The target is the carbon storage regulator from Pseudomonadaceae.

Target sequence: MGYLTLSRRPGEKLRLTVAPGANLDDLVRHLTTDGVTIMCGEVSGGRVRLAIHAPAELKVLRAELMEDTSTEV

Starting antibody Fv, numbered sequentially along each chain: VH: EVKLVESGGDLVKPGGSLKLSCAASGFTFSNYWMSWVRQTPDKRLEWVATIEEGSRLKYYPDSVKGRFTISRDNAKNTLYLQIDSLKSEDTAIYFCARDEFVTIFAYWGQGTSVTVSS VL: DIVMTQSPATLSVTPGDRVSLSCRASQTIDDNLHWYQQKSHESPRLLIKFADQLVSGIPSRFSGSGSGSDFTLSINSVEPEDVGVYYCQNTLIQPTTFGGGTKLEIK

Structure prediction before any mutation:
Amino acid sequence: MGYLTLSRRPGEKLRLTVAPGANLDDLVRHLTTDGVTIMCGEVSGGRVRLAIHAPAELKVLRAELMEDTSTEV
Amino acid sequence: EVKLVESGGDLVKPGGSLKLSCAASGFTFSNYWMSWVRQTPDKRLEWVATIEEGSRLKYYPDSVKGRFTISRDNAKNTLYLQIDSLKSEDTAIYFCARDEFVTIFAYWGQGTSVTVSS
Amino acid sequence: DIVMTQSPATLSVTPGDRVSLSCRASQTIDDNLHWYQQKSHESPRLLIKFADQLVSGIPSRFSGSGSGSDFTLSINSVEPEDVGVYYCQNTLIQPTTFGGGTKLEIK
Repeated sequence: MGYLTLSRRPGEKLRLTVAPGANLDDLVRHLTTDGVTIMCGEVSGGRVRLAIHAPAELKVLRAELMEDTSTEV
Repeated sequence: EVKLVESGGDLVKPGGSLKLSCAASGFTFSNYWMSWVRQTPDKRLEWVATIEEGSRLKYYPDSVKGRFTISRDNAKNTLYLQIDSLKSEDTAIYFCARDEFVTIFAYWGQGTSVTVSS
Repeated sequence: DIVMTQSPATLSVTPGDRVSLSCRASQTIDDNLHWYQQKSHESPRLLIKFADQLVSGIPSRFSGSGSGSDFTLSINSVEPEDVGVYYCQNTLIQPTTFGGGTKLEIK
């Protein structure tokens, strides 16, 4: 359990998803006890800095970095 | 003026325990995350603990997890570090630092010295 | 953990020299890199945050550059008071980690 730092412009997204092979009971337990915390930092140049503390069972990515995932229905 | 003053460092034997304190003034203590950073005799810097303003979140590196406990008393403007099961590798100067954002440290105390020796 | 590697270990210079101190991260950390100065018998002092943002009150002879995994701290004209150890720090991912330091000396 730790945090990741990134920045976002208006309209940019973050994606939270279950890490491959994650133990779902541990995920629920960690969400119940610690949760996910998103901290806002400095705002400059049209960007906000964010720090995200999430359980290891969650994968936190910039949504634009998920291009190799196909969800066609 | 932001001021941080550490105390409680001492000479201790391996396996012993120690509680460090950091008295804070010149800012609203309860609005800030606080951290401890140590400097070992070889001059390396190592982060060892962080605590959220309401004590709901506490973070430690694996090297001290289970042995170190960070705490705070917002009514007394005081940060604490309980150090248990002391090892020779815990010998260091321990600094209190105000966490500006995600372990960026603009304000440090002068440090308190911990020596673990038989 | 992200390993921060600084070089050189020691740098001996003459006042007025332009110097560059190197910091390399073991993986990309974008701009989550900060520089500290520690003079003898003092606590560390934040010089630069986010790779290139000079902290208020720090002399303008200090500057930072780099992004990703390779970073540089520059002093464009070293003064005798700049003697000390310089550390870089990663804050992208917990645990935050520091480089081993570069000692700056005056000949």

All structures and binding outcomes here are predictions, with no laboratory measurements behind them.

## Variant 1

Heavy-chain Y59H/V102K is combined with light-chain F50L/L92F. In the starting design, the initial reference, Tyr59 hydrogen-bonds to target His53, and Val102 rests against target Tyr3 and Ala51. Phe50 contacts target Arg49, while Leu92 lies along target Leu4 and Thr5.

Predicted binding is much weaker, and the reference stands. No reliable pose emerges. Placing a charged lysine at a hydrophobic contact may be costly, but the substitutions cannot be separated.

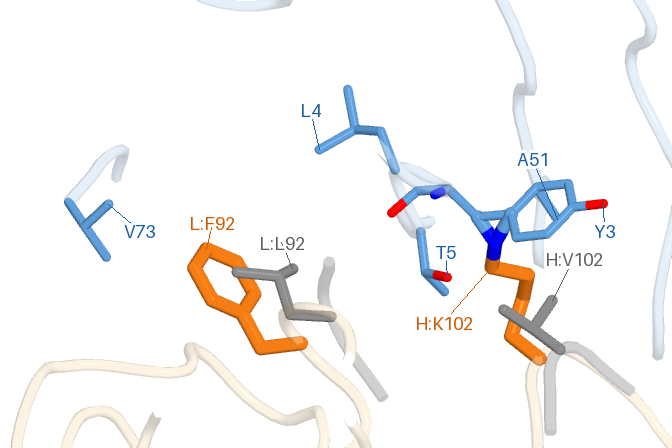
Heavy-chain V102K and light-chain L92F near target Tyr3, Leu4, Thr5 and Ala51, with old side chains gray, new ones orange and target residues blue. In every panel, a dashed line is a polar contact in that particular model; a bond that most other predictions lack is treated as absent in the text.

## Variant 2

Light-chain I93R replaces a CDR-L3 isoleucine that sits against target Leu4.

Predicted binding is essentially unchanged, so the reference stays. Arginine only grazes target Tyr3 and Leu4, suggesting that the isoleucine's packing contributes little.

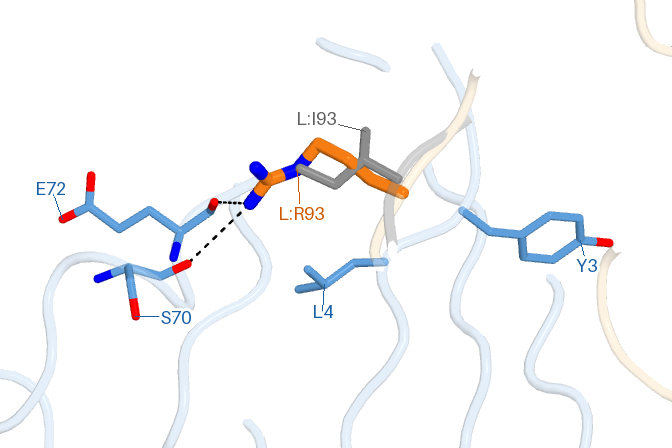
Light-chain I93R with target Tyr3, Leu4, Ser70 and Glu72.

## Variant 3

Heavy-chain Y59R accompanies light-chain D31V/K49R/T91D. Tyr59 contacts target His53, and Asp31 forms a salt bridge with target Arg49. Framework Lys49 brushes target Glu42, and the Thr91 backbone hydrogen-bonds to target Thr5.

The variant is far inferior by the score and is dropped. Its placement is too uncertain to assign contacts. Valine cannot form the Asp31 salt bridge, one of several possible causes.

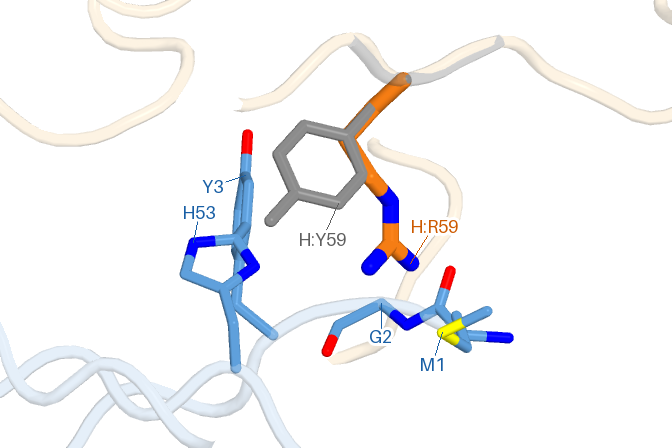
Heavy-chain Y59R laid onto the reference pose, with target Met1, Gly2, Tyr3 and His53.

## Variant 4

The substitutions are heavy-chain F101L/T103R and light-chain N32F/F50L. In CDR-H3, Phe101 covers target Met39, Gly41, Arg49, Leu50 and Ala51, while Thr103 just reaches target Tyr3. Asn32 lightly touches target Thr5, and Phe50 leans on target Arg49.

Together they are predicted to impair binding severely and are not kept. No dependable complex is modelled. Losing aromatic packing while adding bulk elsewhere may spoil the fit.

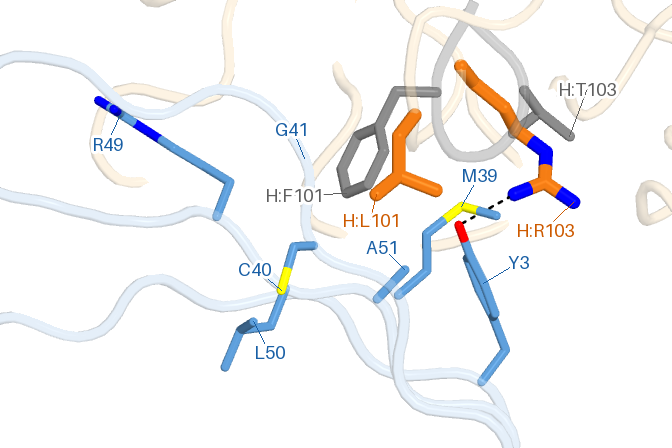
Heavy-chain F101L/T103R with target Tyr3, Met39, Gly41, Arg49 and Ala51.

## Variant 5

Light-chain Q94T alters a CDR-L3 glutamine that contacts target Gly2 and Tyr3 and pairs with the Tyr3 backbone.

Predicted binding is stronger, making this the reference. Threonine preserves those interactions, while heavy-chain Trp33 gains contact with target His53 and heavy-chain Tyr59 with target Met1. The compact, β-branched side chain may suit strand-like pairing and let the target's N-terminus settle closer.

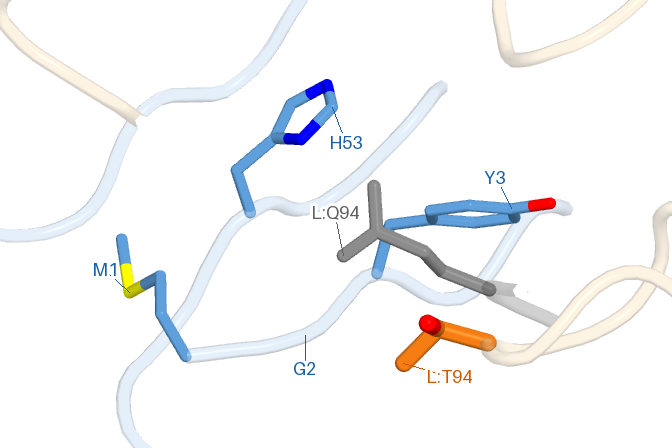
Light-chain Q94T with target Met1, Gly2, Tyr3 and His53.

## Variant 6

Light-chain I93R is now tried beside Thr94, again replacing an isoleucine that contacts target Leu4.

The score is about level, and the reference is retained. Arginine keeps the Leu4 contact and hydrogen-bonds to the target Glu72 backbone, while heavy-chain Leu57 reaches target Met1. Contacts so near the target's ends may be too mobile to add much.

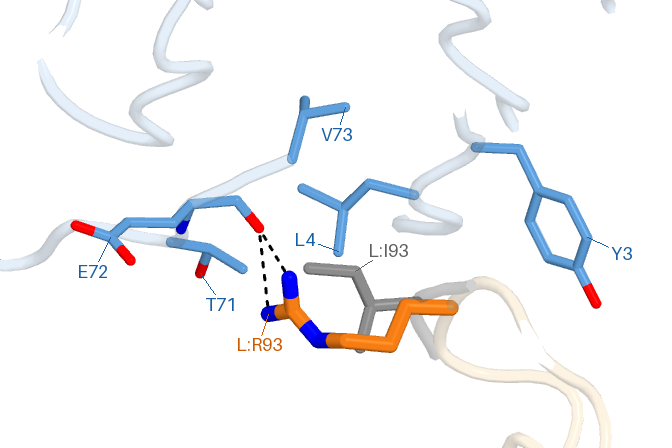
Light-chain I93R with target Tyr3, Leu4 and Glu72.

## Variant 7

Heavy-chain Y59R/T103A changes CDR-H2 and CDR-H3. Tyr59 lies against target Met1, Tyr3 and His53, hydrogen-bonding to the last. Thr103 contacts and hydrogen-bonds to target Tyr3.

The pair is predicted to impair binding and is set aside. Arg59 holds His53 but loses Met1 and Tyr3, and Ala103 scarcely reaches Tyr3. Heavy-chain Leu57 gains contact with His53, while light-chain Leu92 loses a hydrogen bond to target Thr5. Reduced support for the target's N-terminal strand is a plausible cause.

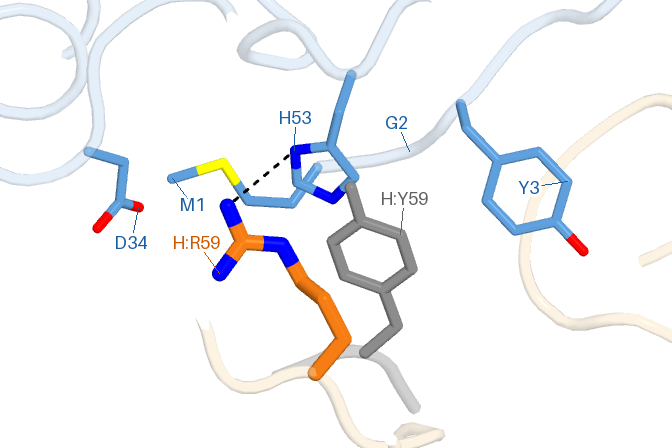
Heavy-chain Y59R with target Met1, Tyr3, Asp34 and His53.

## Variant 8

Heavy-chain F101M joins light-chain F50D/T91L/L92N. Phe101 covers the target patch around Met39 and Ala51, and Phe50 meets target Arg49. The Thr91 and Leu92 backbones bond to target Thr5, with Leu92 also touching target Leu4.

Predicted binding is far weaker, leaving the reference in place. Without a trustworthy pose, lost aromatic packing and a disturbed CDR-L3 are only possible explanations.

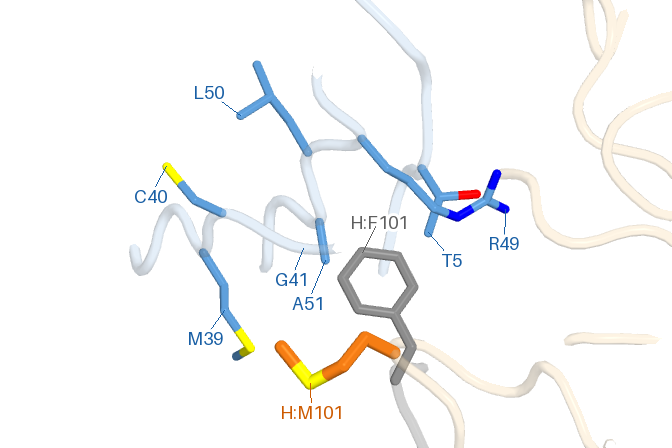
Heavy-chain F101M with target Thr5, Met39, Arg49 and Ala51.

## Variant 9

Heavy-chain K58I/T103A comes with light-chain L92H/I93R. Lys58 has no persistent target contact, and Thr103 bonds to target Tyr3. Leu92 and Ile93 both touch target Leu4, and the Leu92 backbone pairs with target Thr5.

This variant is superior by the score and becomes the reference. His92 and Arg93 preserve those contacts, and both His92 and light-chain Asn32 gain hydrogen bonds to the Thr5 backbone. Ile58 makes no lasting contact, and Ala103 only skims Tyr3. Heavy-chain Leu57 trades target Asp34 for His53, and heavy-chain Val102 loses target Ala51.

The added bonding to Thr5 may outweigh the losses, although no single substitution can be credited.

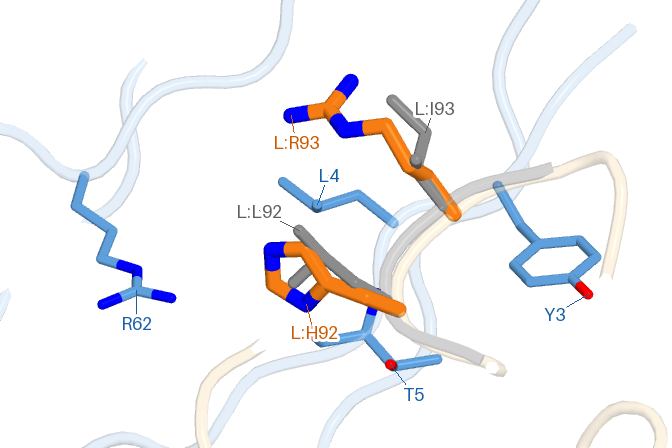
Light-chain L92H/I93R with target Tyr3, Leu4, Thr5 and Arg62.

## Variant 10

Heavy-chain F101L alone replaces the ring spanning target Met39, Gly41, Arg49, Leu50 and Ala51.

Predicted binding is weaker, so Phe101 stays. Leucine retains only the Met39 contact. Hydrophobicity alone seems insufficient: a broad, flat ring probably bridges these target strands in a way that leucine cannot.

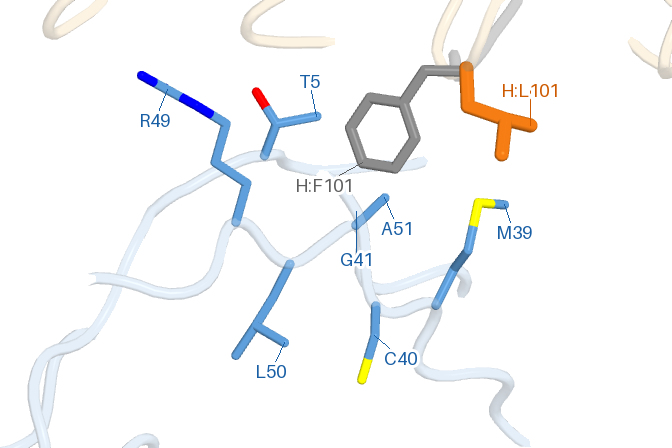
Heavy-chain F101L with target Met39, Gly41, Arg49, Leu50 and Ala51.

## Variant 11

Light-chain D30E/H92L/R93I/T94E spans CDR-L1 and CDR-L3. Asp30 forms a salt bridge with target Arg62, while His92, Arg93 and Thr94 run along target Gly2 through Thr5.

The combination is predicted to impair binding greatly and is discarded. Glu30 keeps the salt bridge, backbone pairing survives, and heavy-chain Val102 regains target Ala51. However, light-chain positions 92 and 32 lose their side-chain bonds to the Thr5 backbone. These modest changes do not fully explain so large a drop, and the charge of Glu94 may contribute.

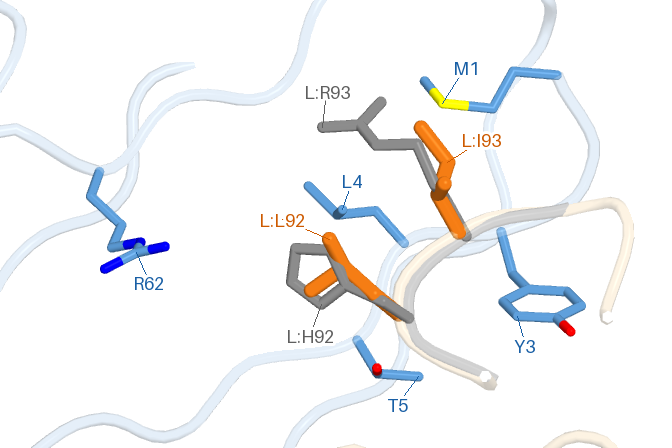
Light-chain H92L/R93I with target Tyr3, Leu4, Thr5 and Arg62.

## Variant 12

Heavy-chain A103P is paired with light-chain N32I/F50L/T94E. Ala103 grazes target Tyr3, Asn32 hydrogen-bonds to target Thr5, Phe50 contacts target Arg49, and Thr94 meets target Gly2 and Tyr3.

By the score the variant is inferior, and it is not adopted. Pro103 packs against Tyr3, Ile32 against target Thr5 and Leu6, and Leu50 against target Glu42 and Arg49. Glu94 keeps the threonine's contacts. Heavy-chain Phe101 adds target Thr5 and Cys40, and light-chain Asp30 bonds to the target Ser7 backbone. These gains may fail to offset the lost Asn32 hydrogen bonds or the new charge at 94.

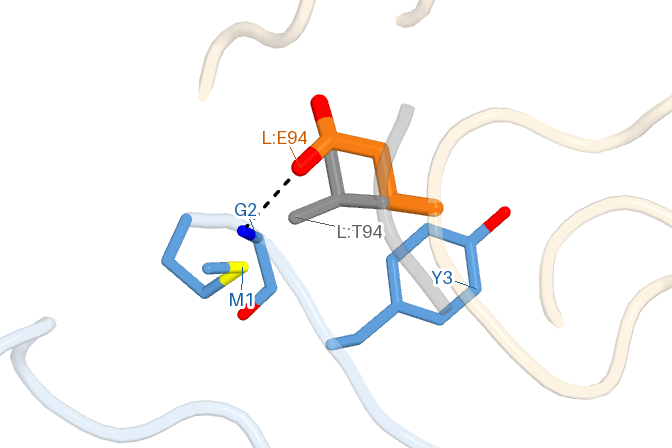
Light-chain T94E with target Met1, Gly2 and Tyr3.

## Variant 13

Heavy-chain Y59R is combined with light-chain D31Y. Tyr59 contacts target Met1, Gly2, Tyr3 and His53, while Asp31 pairs with the charge of target Arg49.

Predicted binding is much weaker, and the reference holds. Arg59 keeps only the Tyr3 contact and the His53 hydrogen bond. Tyr31 merely brushes target Arg47, and light-chain Gln53 gains a bond to target Ser44. Losing both ring packing and a salt bridge probably accounts for the decline.

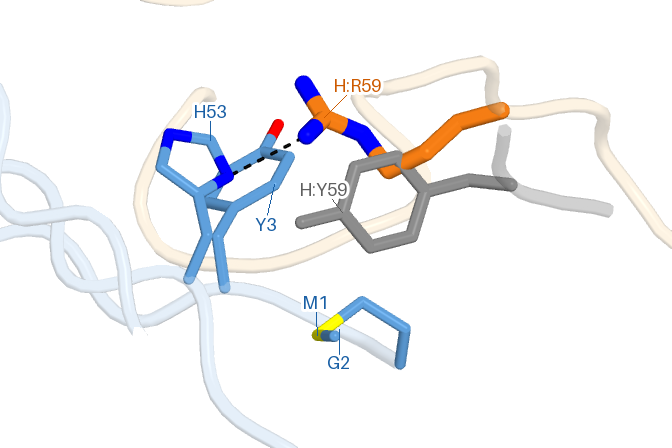
Heavy-chain Y59R with target Met1, Gly2, Tyr3 and His53.

## Variant 14

Light-chain N32R replaces the CDR-L1 asparagine that hydrogen-bonds to both the backbone and side chain of target Thr5.

Predicted binding hardly changes, and Asn32 is kept. Arginine retains the backbone bond and contacts target Thr5 and Leu6, but approaches the positively charged target Arg62. Extra packing may roughly balance the repulsion and the lost bond.

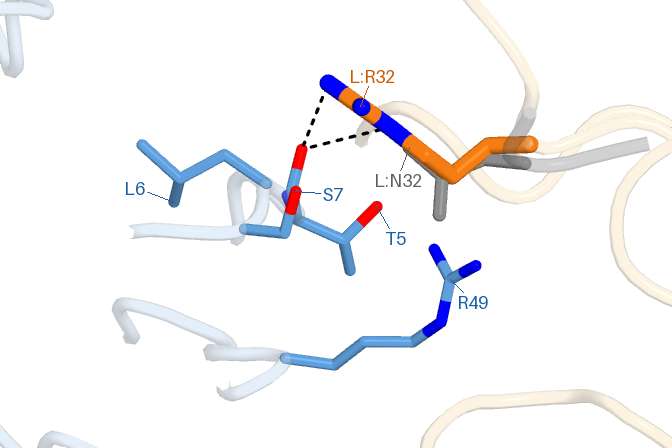
Light-chain N32R with target Thr5, Leu6, Ser7 and Arg49.

## Variant 15

Heavy-chain W33G accompanies light-chain V55M. Trp33 in CDR-H1 rests on target Met39 and His53, whereas Val55 in CDR-L2 has no stable target contact.

The pair is predicted to improve binding and is carried forward. Neither new residue steadily touches the target, but heavy-chain Phe101 gains contact with target Thr5. Removing the bulky indole might let CDR-H3 settle, though the contacts do not clearly explain the gain and neither substitution is tested alone.

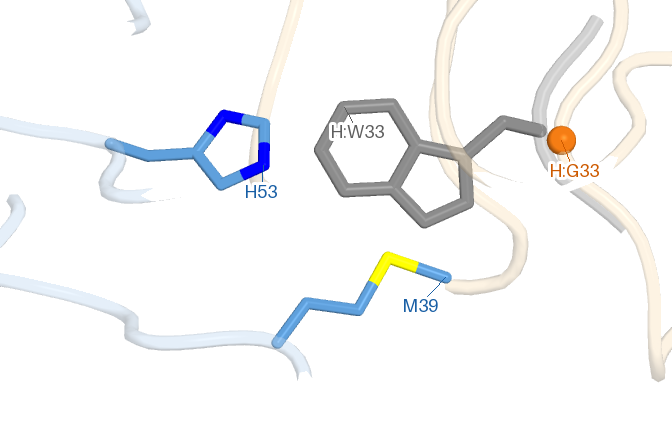
Heavy-chain W33G with target Met39 and His53.

## Variant 16

Light-chain H92G/T94P alters CDR-L3. His92 contacts target Leu4 and bonds to target Thr5, while Thr94 pairs with the target Tyr3 backbone.

The result is far inferior by the score, and the reference is unchanged. Gly92 keeps only its backbone pairing with Thr5. Pro94 still touches target Gly2 and Tyr3 but loses the backbone bond, consistent with proline lacking an amide hydrogen. Light-chain Asn32 gains packing against Thr5, and heavy-chain Leu57 loses target Thr37. Together the substitutions probably loosen the pairing between loop and strand.

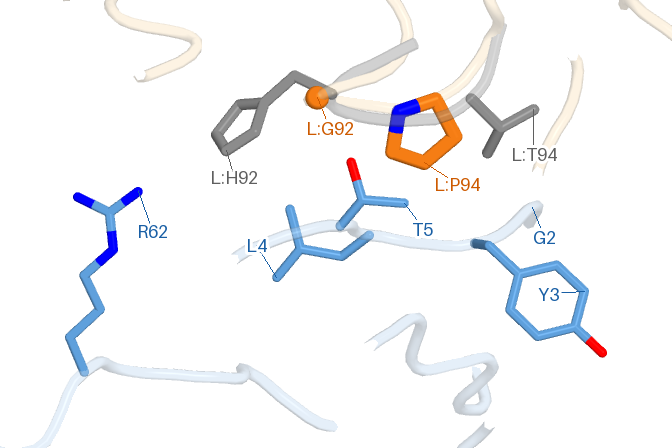
Light-chain H92G/T94P with target Gly2, Tyr3, Leu4 and Thr5.

## What the predictions favor

The best design is variant 15, carrying heavy-chain W33G/K58I/T103A and light-chain V55M/L92H/I93R/Q94T. Its predicted binding is much stronger than the starting design's, and its interface is modelled with moderate confidence.

Final sequence: VH: EVKLVESGGDLVKPGGSLKLSCAASGFTFSNYGMSWVRQTPDKRLEWVATIEEGSRLIYYPDSVKGRFTISRDNAKNTLYLQIDSLKSEDTAIYFCARDEFVAIFAYWGQGTSVTVSS VL: DIVMTQSPATLSVTPGDRVSLSCRASQTIDDNLHWYQQKSHESPRLLIKFADQLMSGIPSRFSGSGSGSDFTLSINSVEPEDVGVYYCQNTHRTPTTFGGGTKLEIK

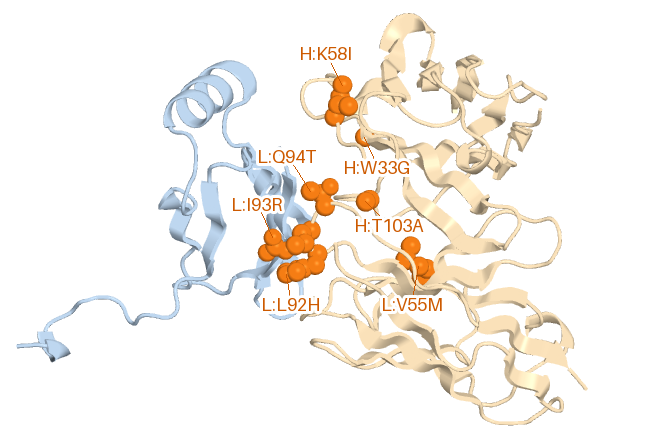
The final complex, with the target pale blue, the binder pale orange and side chains that differ from the start as orange spheres.

The predictions favor a CDR-L3 whose backbone pairs with target Tyr3 and Thr5. Compact threonine suits light-chain 94, and side chains able to hydrogen-bond to the Thr5 backbone appear to suit light-chain 92 and 32. Light-chain 93 accepts isoleucine or arginine.

Heavy-chain Phe101 supplies a broad ring across the target's Met39 and Ala51 patch. The case for aromatic heavy-chain Tyr59 and light-chain Phe50 rests only on combined substitutions. The favored design also keeps complementary charges, with light-chain Asp30, Asp31 and Lys49 facing target Arg62, Arg49 and Glu42, respectively. Small residues are tolerated at heavy-chain 33 and 103.

The predictions disfavor leucine at heavy-chain 101. Less directly, they argue against arginine at heavy-chain 59, removal of the acid at light-chain 31, glycine at light-chain 92, and glutamate or proline at light-chain 94.